# Side-chain swaps in a nanobody against DsrE

The target was the sulfur reduction protein DsrE from Nitrospirota.

Target sequence: MSRYLVVASRDIAEYKGGDSLFDLSESLGKNQGNVFLFLVENGVLCARENSHFSSRMTDLASVGIQILADDVSCRARGIRRLTPGVHFSGMDELADAIGLGFDNIYWY

Starting nanobody, numbered sequentially along the chain: QVQLVESGGGVVQPGRSLRLSCAASGFTESIRKAGWYRQAPGKQRELVASIYINYQTINYADSVKGRFTISRDNSKNTMYLQMNSLKPEDTAVYYCATKERSYLTGTDSIHWGQGTQVTVSS

Modelled complex:
């Protein structure tokens, strides 16, 4: 099964392409296999517990997308709790995972 | 207090199988990686198999690929190592290990079990 990594670094509330990122991730998850959505920098803002995007994030998780938020980026932004279905990770853990392989990596 | 307890070691003839278990308790943070290591007499401890939790990725040492299988039962906090087609070279003390991370502080810690002896001899 194909393994896709989507890395999102921008706050989707401020980026016109933000909806497209979620739509791509969802489409890959429904049709192509395992999708890992890694949120970093301002990309973590949508994953805060009770954010405007919490229901969208839950929908993505419900179709099997593994949603991960960079711990350093979260700490820098005072984020201590994440929307259910989103899990903490780190850039060091991501680097190890990239070394073990993904079939494609999308950088936003 | 984290505790890791291995079981299932023993003495077996070449070609036979053993299944190791690692029961874990006492975690206060997130487990990011779990695995099995081994140390033969006079040698350094080496990785046998590991699971990267967040990415559902398994890594095996080349010497055990196709013969050993690592698995986890998340509901019981238990990790297993199925060892098939055992060879004398597999003789070692086997340790389970976990890496915990406090994502709120960025602190990593590594926890080791006591080890269980596996001896493969005719």
């Amino acid at each position: 099964m194909s393994r896709y990594l989507v890395v999102a670094s921008r706050d989707i509330a401020e980026y016109k392409g933000g909806d497209s990122l979620f739509d791509l991730s969802e489409s890959l998850g429904k049709n192509q296999g395992n999708v890992f959505l890694f949120l970093v920098e301002n990309g973590v803002l949508c994953a805060r517990e009770n954010s405007h995007f919490s229901s969208r994030m839950t929908d993505l998780a419900s179709v099997g997308i593994q949603i991960l938020a960079d711990d350093v980026s979260c700490r820098a932004r005072g984020i201590r709790r994440l929307t259910p279905g989103v899990h903490f990770s780190g850039m060091d853990e991501l680097a190890d995972a990239i070394g073990l392989g993904f079939d494609n990596i999308y950088w936003y | 207090q984290v505790q890791l307890v291995e079981s299932g070691g023993g003495v077996v003839q070449p070609g036979r199988s053993l299944r190791l278990s690692c029961a874990a308790s006492g975690f206060t943070e997130s487990i990011r990686k779990a695995g099995w290591y081994r140390q033969a007499p006079g040698k350094q401890r080496e990785l046998v198999a590991s699971i990267y939790i967040n990415y559902q990725t398994i890594n095996y040492a080349d010497s055990v690929k196709g013969r050993f299988t690592i698995s986890r039962d998340n509901s019981k906090n238990t990790m297993y190592l199925q060892m098939n087609s055992l060879k004398p070279e597999d003789t070692a003390v086997y340790y389970c290990a976990t890496k915990e991370r406090s994502y709120l502080t960025g602190t990593d810690s590594i926890h080791w079990g006591q080890g269980t002896q596996v001896t493969v001899s005719s």

All structures and binding effects here were predicted, not measured, and may be mistaken.

## Arg101 to Tyr

Arg101, in the nanobody's CDR3 loop, formed salt bridges with target Asp71 and Asp92. With tyrosine there, the variant was predicted to bind far less strongly than the starting design. No reliable pose emerged, plausibly because the two carboxylates had lost their positive partner.

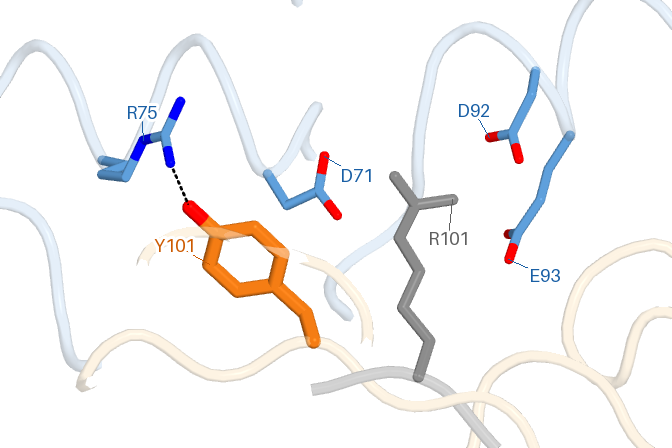
Arg101 to Tyr, with the old side chain gray, the new one orange, and target Asp71, Arg75, Asp92 and Glu93 blue. The close-ups each come from a single predicted structure, whose polar contacts are dashed; a bond that most other predictions lack is treated as absent in the text.

## Asn54 to Gln and Thr57 to Val

In CDR2, Asn54 touched target Leu68 and hydrogen-bonded to Glu93 and the Phe88 backbone, while Thr57 hydrogen-bonded to target Arg3 and touched Leu100. Following both swaps, the nanobody was predicted to bind more strongly, and it became the working design.

Gln54 kept the Leu68 and Phe88 contacts, and Val57 rested against Arg3 and Leu100. Better packing may have outweighed the two lost hydrogen bonds, though neither swap could be credited alone.

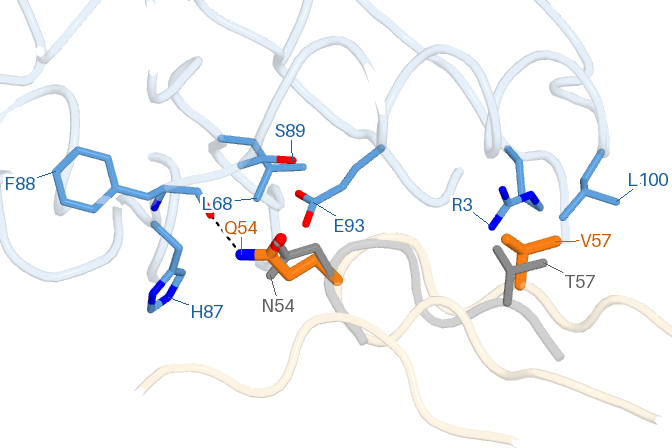
Asn54 to Gln and Thr57 to Val, with target Arg3, Leu68, Phe88, Glu93 and Leu100.

## Gln54 to Met

Methionine replaced the glutamine that touched target Leu68 and bonded to the Phe88 backbone. The modelled complex showed essentially unchanged binding, and Gln54 stayed. Met54 lay against target Leu68 and His87, so nonpolar contact perhaps made up for the missing hydrogen bond.

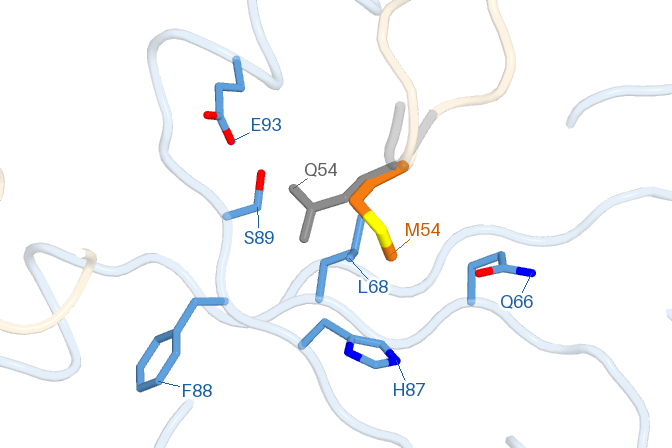
Gln54 to Met beside target Leu68, His87 and Phe88.

## Tyr52 to Ser

The ring of Tyr52, in CDR2, leaned on target Asp96 and Leu100. The serine variant was computed to bind about as strongly as the working design and was not carried forward. Ser52 made no lasting contact, but nanobody Lys33 gained a salt bridge to target Asp96 and nanobody Gln54 a hydrogen bond to target Ser89, which may have compensated.

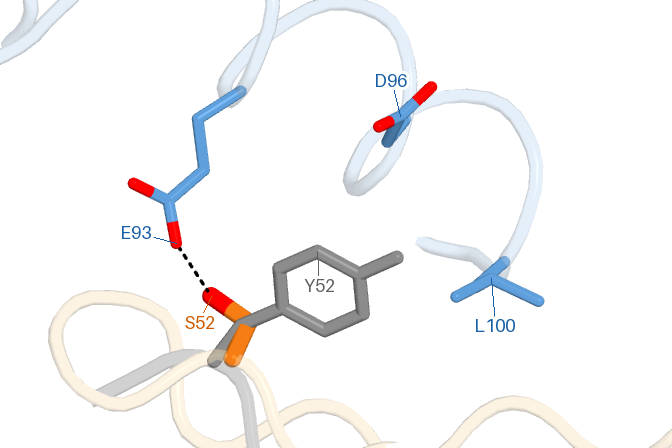
Tyr52 to Ser near target Glu93, Asp96 and Leu100.

## Tyr55 to Ile and Arg101 to Ser

Tyr55, in CDR2, sat among target Phe36, Leu68, Glu93, Leu94 and Ala97, hydrogen-bonding to Ser89 and, through its backbone, to Arg3. Arg101 bridged target Asp71 and Asp92. After both swaps, predicted binding was far weaker.

The pose shifted. Ile55 lacked the Leu68, Leu94 and Ser89 contacts, and Ser101 bonded only to the target's Phe88 backbone. The lost salt bridges were a likely cause, but the two effects could not be separated.

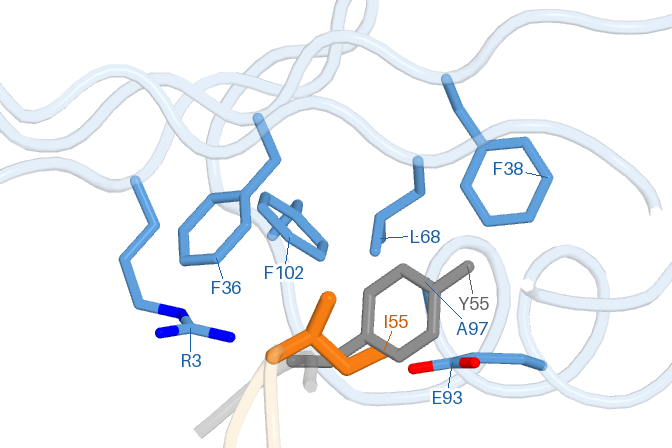
Tyr55 to Ile among target Arg3, Phe36, Leu68, Glu93 and Ala97.

## Tyr55 to Asp

Aspartate took the tyrosine's place on the largely nonpolar patch around target Phe36, Leu68 and Leu94. The complex showed severely impaired binding in the prediction, with no dependable pose. Burying a carboxylate there, next to target Glu93, was probably costly.

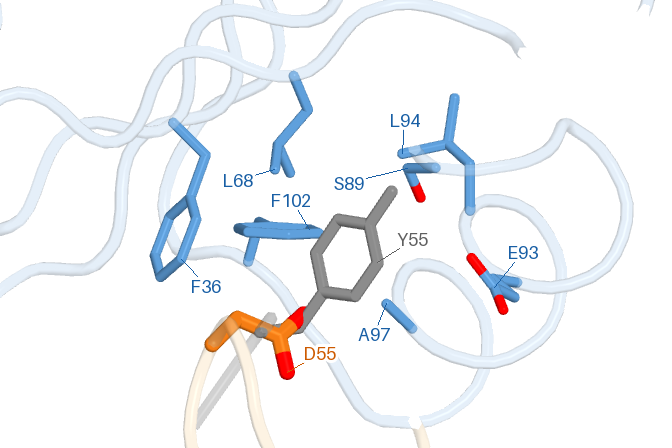
Tyr55 to Asp, laid onto the earlier design's pose, with target Phe36, Leu68, Glu93 and Leu94.

## Tyr55 to His and Leu104 to Ile

Tyr55 covered that same patch, while Leu104 in CDR3 touched target Arg80 and Phe88. The double variant was expected to bind far less strongly than the working design. Its pose was too uncertain to assign contacts. Histidine may have been too polar for the patch, although Ile104 could also have contributed.

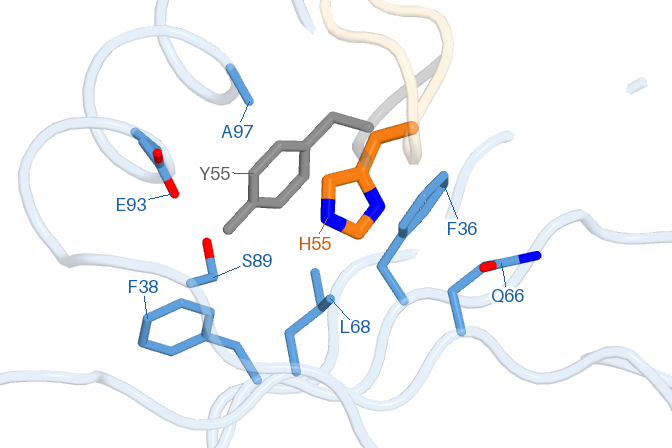
Tyr55 to His, superimposed on the earlier design's pose, with target Phe36, Phe38, Leu68 and Glu93.

## Tyr103 to Arg and Gly106 to Glu

In CDR3, Tyr103 lay across target Asp71, Phe88, Ser89 and Glu93, with hydrogen bonds to Glu93 and, from its backbone, to Arg75. Gly106 only grazed target Arg75. Following the swaps, the nanobody was predicted to bind much more weakly.

Arg103 instead met target Phe88 and Arg80, bonding to the latter's backbone near the positive Arg81. Glu106 remained peripheral. The lost ring contacts and charge repulsion seemed the likelier causes, though neither swap was tried alone.

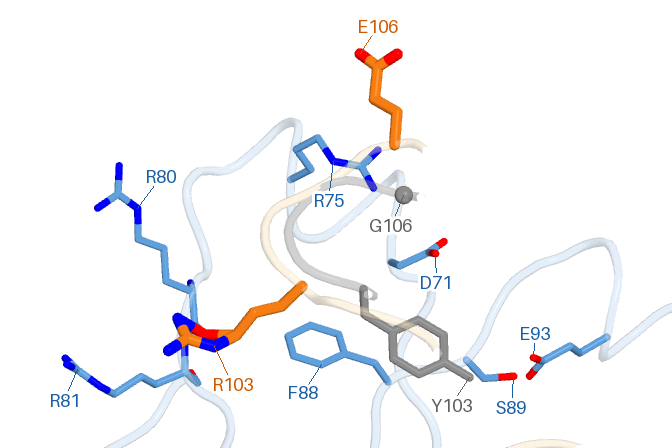
Tyr103 to Arg and Gly106 to Glu, with target Asp71, Arg75, Arg80, Arg81 and Phe88.

## Tyr55 to Lys

Lysine replaced the ring that touched target Glu93 and the nonpolar residues around it. Computed binding was greatly impaired, and no trustworthy pose was found. The nearby glutamate apparently could not repay the cost of stripping water from a charged amine.

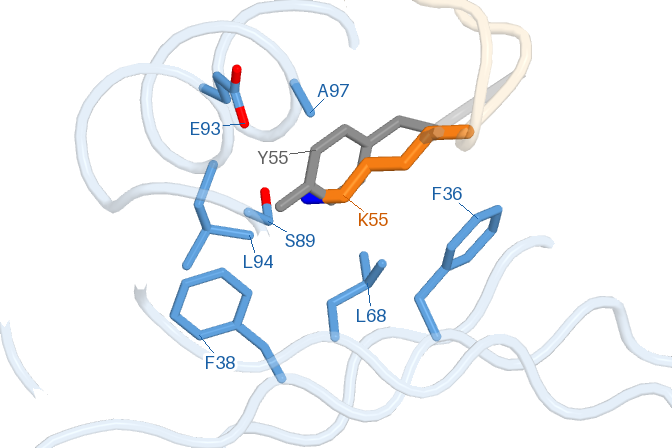
Tyr55 to Lys, placed on the earlier design's pose, with target Phe36, Leu68, Glu93 and Leu94.

## Val57 to Gln

Nanobody Val57 rested on target Arg3 and Leu100. The glutamine variant was predicted to bind about as strongly as the working design, which kept valine. Gln57 retained both contacts, touched target Ala97, and hydrogen-bonded to the Ala97 and Gly101 backbones. Those bonds may merely have replaced bonds to water.

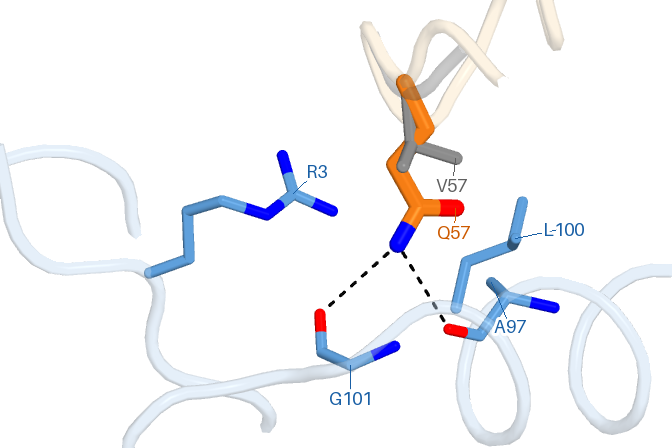
Val57 to Gln beside target Arg3, Ala97, Leu100 and Gly101.

## Ser30 to Asn and Tyr55 to Leu

Ser30, in CDR1, had no persistent target contact, whereas Tyr55 occupied the nonpolar patch and bonded to target Ser89. Following both swaps, the modelled nanobody bound roughly as strongly as before, and neither was kept.

Asn30 also stayed clear of the target. Leu55 held the backbone bond to target Arg3 and touched Phe38, Leu68, Glu93 and Leu94, suggesting that nonpolar packing mattered more here than a ring or hydroxyl.

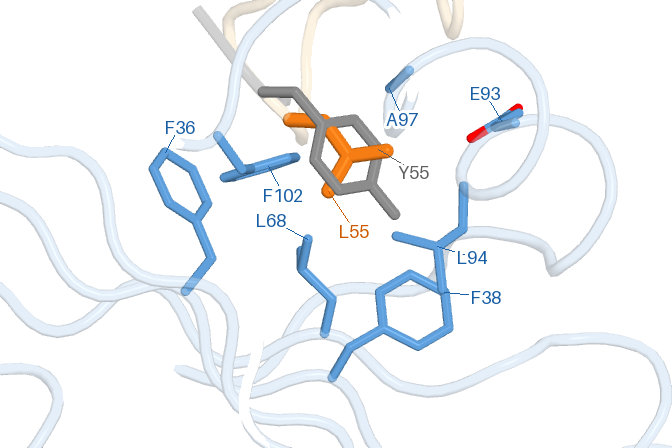
Tyr55 to Leu among target Phe36, Phe38, Leu68, Glu93 and Leu94.

## Arg32 to His

Arg32, in CDR1, formed salt bridges with target Asp92 and Glu93. With histidine there, the complex showed improved predicted binding, and this variant became the working design. His32 pressed against Glu93 and hydrogen-bonded to it. The contacts alone did not explain the gain, although a shorter side chain may lose less freedom on binding.

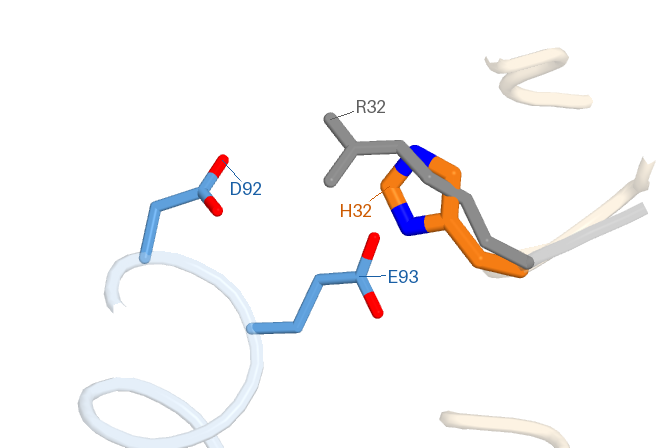
Arg32 to His beside target Asp92 and Glu93.

## Tyr55 to Met

Tyr55 still contacted target Phe36, Leu68, Ser89, Glu93, Leu94 and Ala97. The methionine variant was computed to bind more strongly than the working design and replaced it.

Met55 touched target Phe36, Phe38, Leu68, Glu93 and Phe102, and its backbone bonded to both Arg3 and Glu93. Nanobody His32 moved to target Asp92. The flexible thioether probably fitted among the three phenylalanines better than a rigid ring could.

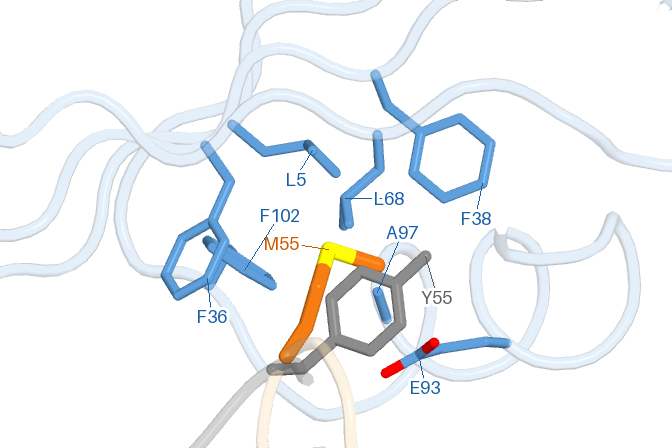
Tyr55 to Met among target Phe36, Phe38, Leu68, Glu93 and Phe102.

## Leu104 to Asp

Leu104 lay against target Arg80 and Phe88. Following the swap to aspartate, the nanobody was predicted to bind more weakly. Asp104 formed a salt bridge with Arg80 but left Phe88, and nanobody His32 and Gln54 each lost a hydrogen bond. The ion pair seemed a poor trade for these contacts.

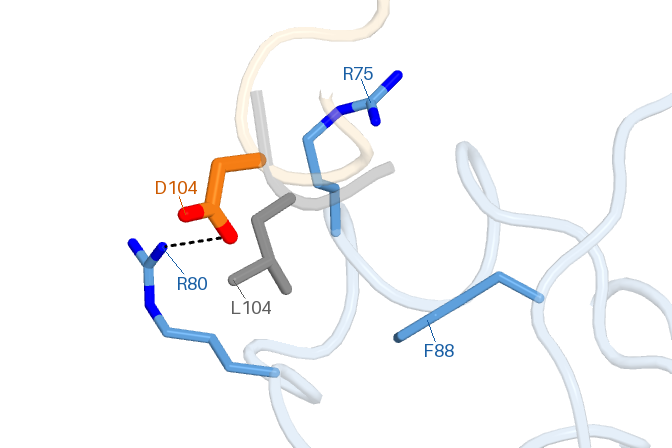
Leu104 to Asp near target Arg75, Arg80 and Phe88.

## Arg101 to Leu

Leucine replaced the arginine that paired with target Asp71 and Asp92. The modelled complex showed sharply impaired binding. Leu101 touched target Asp71, Phe88 and Ser89 but could not balance the acids. As with tyrosine and serine, the missing positive charge was the likely problem.

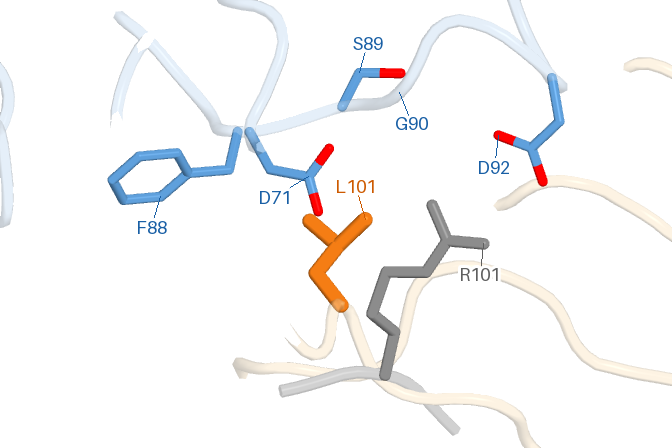
Arg101 to Leu with target Asp71, Phe88, Ser89 and Asp92.

## Met55 to Leu

Met55 reached target Phe36, Phe38 and Phe102 together. The leucine variant was expected to bind less strongly than the working design. Leu55 gained target Leu94 but lost Phe36 and the backbone bond to Glu93, suggesting that a branched chain fitted less well.

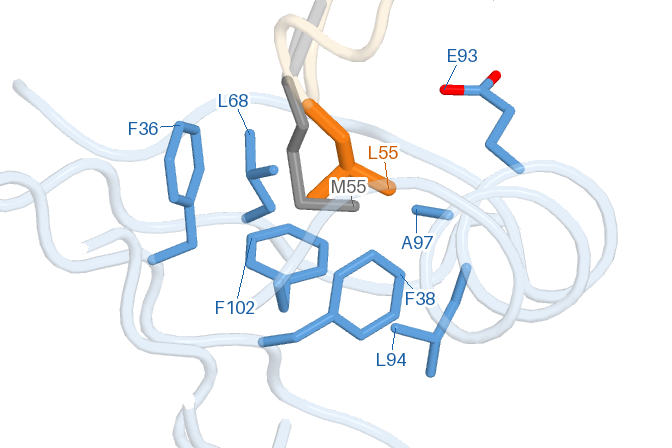
Met55 to Leu among target Phe36, Phe38, Leu94 and Phe102.

## Gln54 to Arg

Gln54 touched target Leu68 and Ser89 and bonded to the Phe88 backbone. After the swap to arginine, predicted binding was weaker. Arg54 kept Leu68 and hydrogen-bonded to target His87, but nanobody Arg101 lost its bridge to target Asp71, and His32 its hold on target Asp92. Accommodating the long, charged chain may have disturbed those contacts.

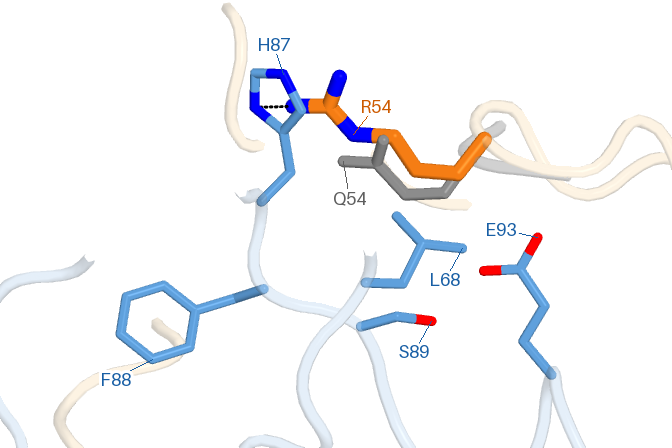
Gln54 to Arg beside target Leu68, His87, Phe88 and Ser89.

## Thr105 to Leu

Thr105, in CDR3, only brushed target Arg75. With leucine there, the computed complex showed greatly impaired binding. Leu105 found no stable partner, while nanobody His32 and Gln54 lost their bonds to target Asp92 and Phe88. The local contacts did not explain so large a loss, though a change in loop shape was possible.

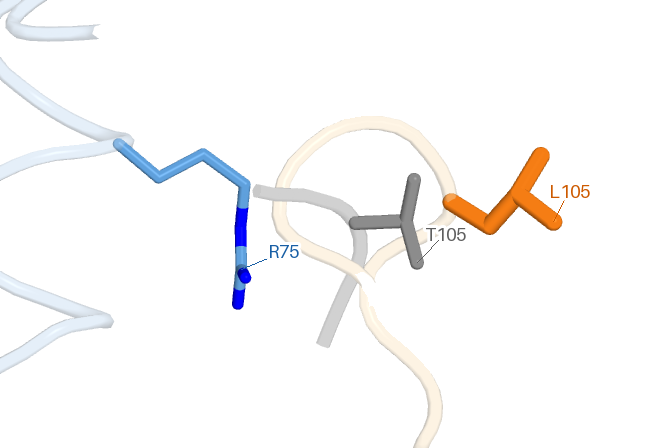
Thr105 to Leu near target Arg75.

## The resulting design

The best design combined Arg32 to His, Asn54 to Gln, Tyr55 to Met and Thr57 to Val, and was predicted to bind far more strongly than the start.

Final sequence: QVQLVESGGGVVQPGRSLRLSCAASGFTESIHKAGWYRQAPGKQRELVASIYIQMQVINYADSVKGRFTISRDNSKNTMYLQMNSLKPEDTAVYYCATKERSYLTGTDSIHWGQGTQVTVSS

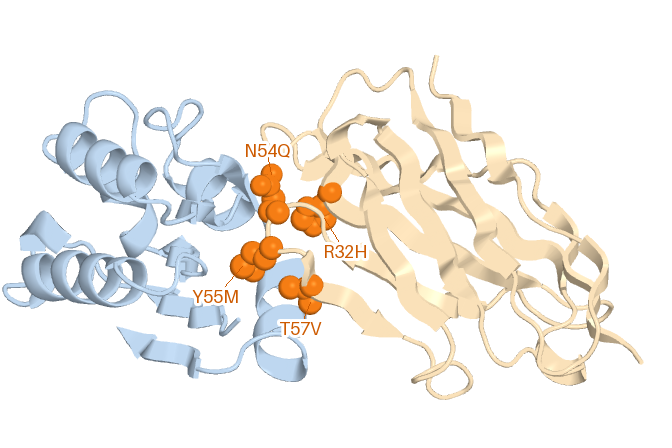
The whole final complex, with the target pale blue, the nanobody pale orange and the side chains that differ from the start as orange spheres.

The predictions favored two anchors on the nanobody. One was arginine at 101, paired with target Asp71 and Asp92. The other was a hydrophobic side chain at 55, preferably methionine, against target Phe36, Phe38, Leu68 and Phe102. Around them, they favored histidine at 32 near the target's acids, and tyrosine at 103 and leucine at 104 against target Phe88, although Tyr103 was never changed alone. Gln54 and Val57 helped as a pair, while serine at 52, methionine at 54 and glutamine at 57 were each tolerated.

The predictions disfavored removing the charge at 101, placing either charge at 55, or putting arginine at 54, aspartate at 104 or leucine at 105. Beyond the Arg101 anchor, they seemed to reward a close nonpolar fit more than extra salt bridges or hydrogen bonds.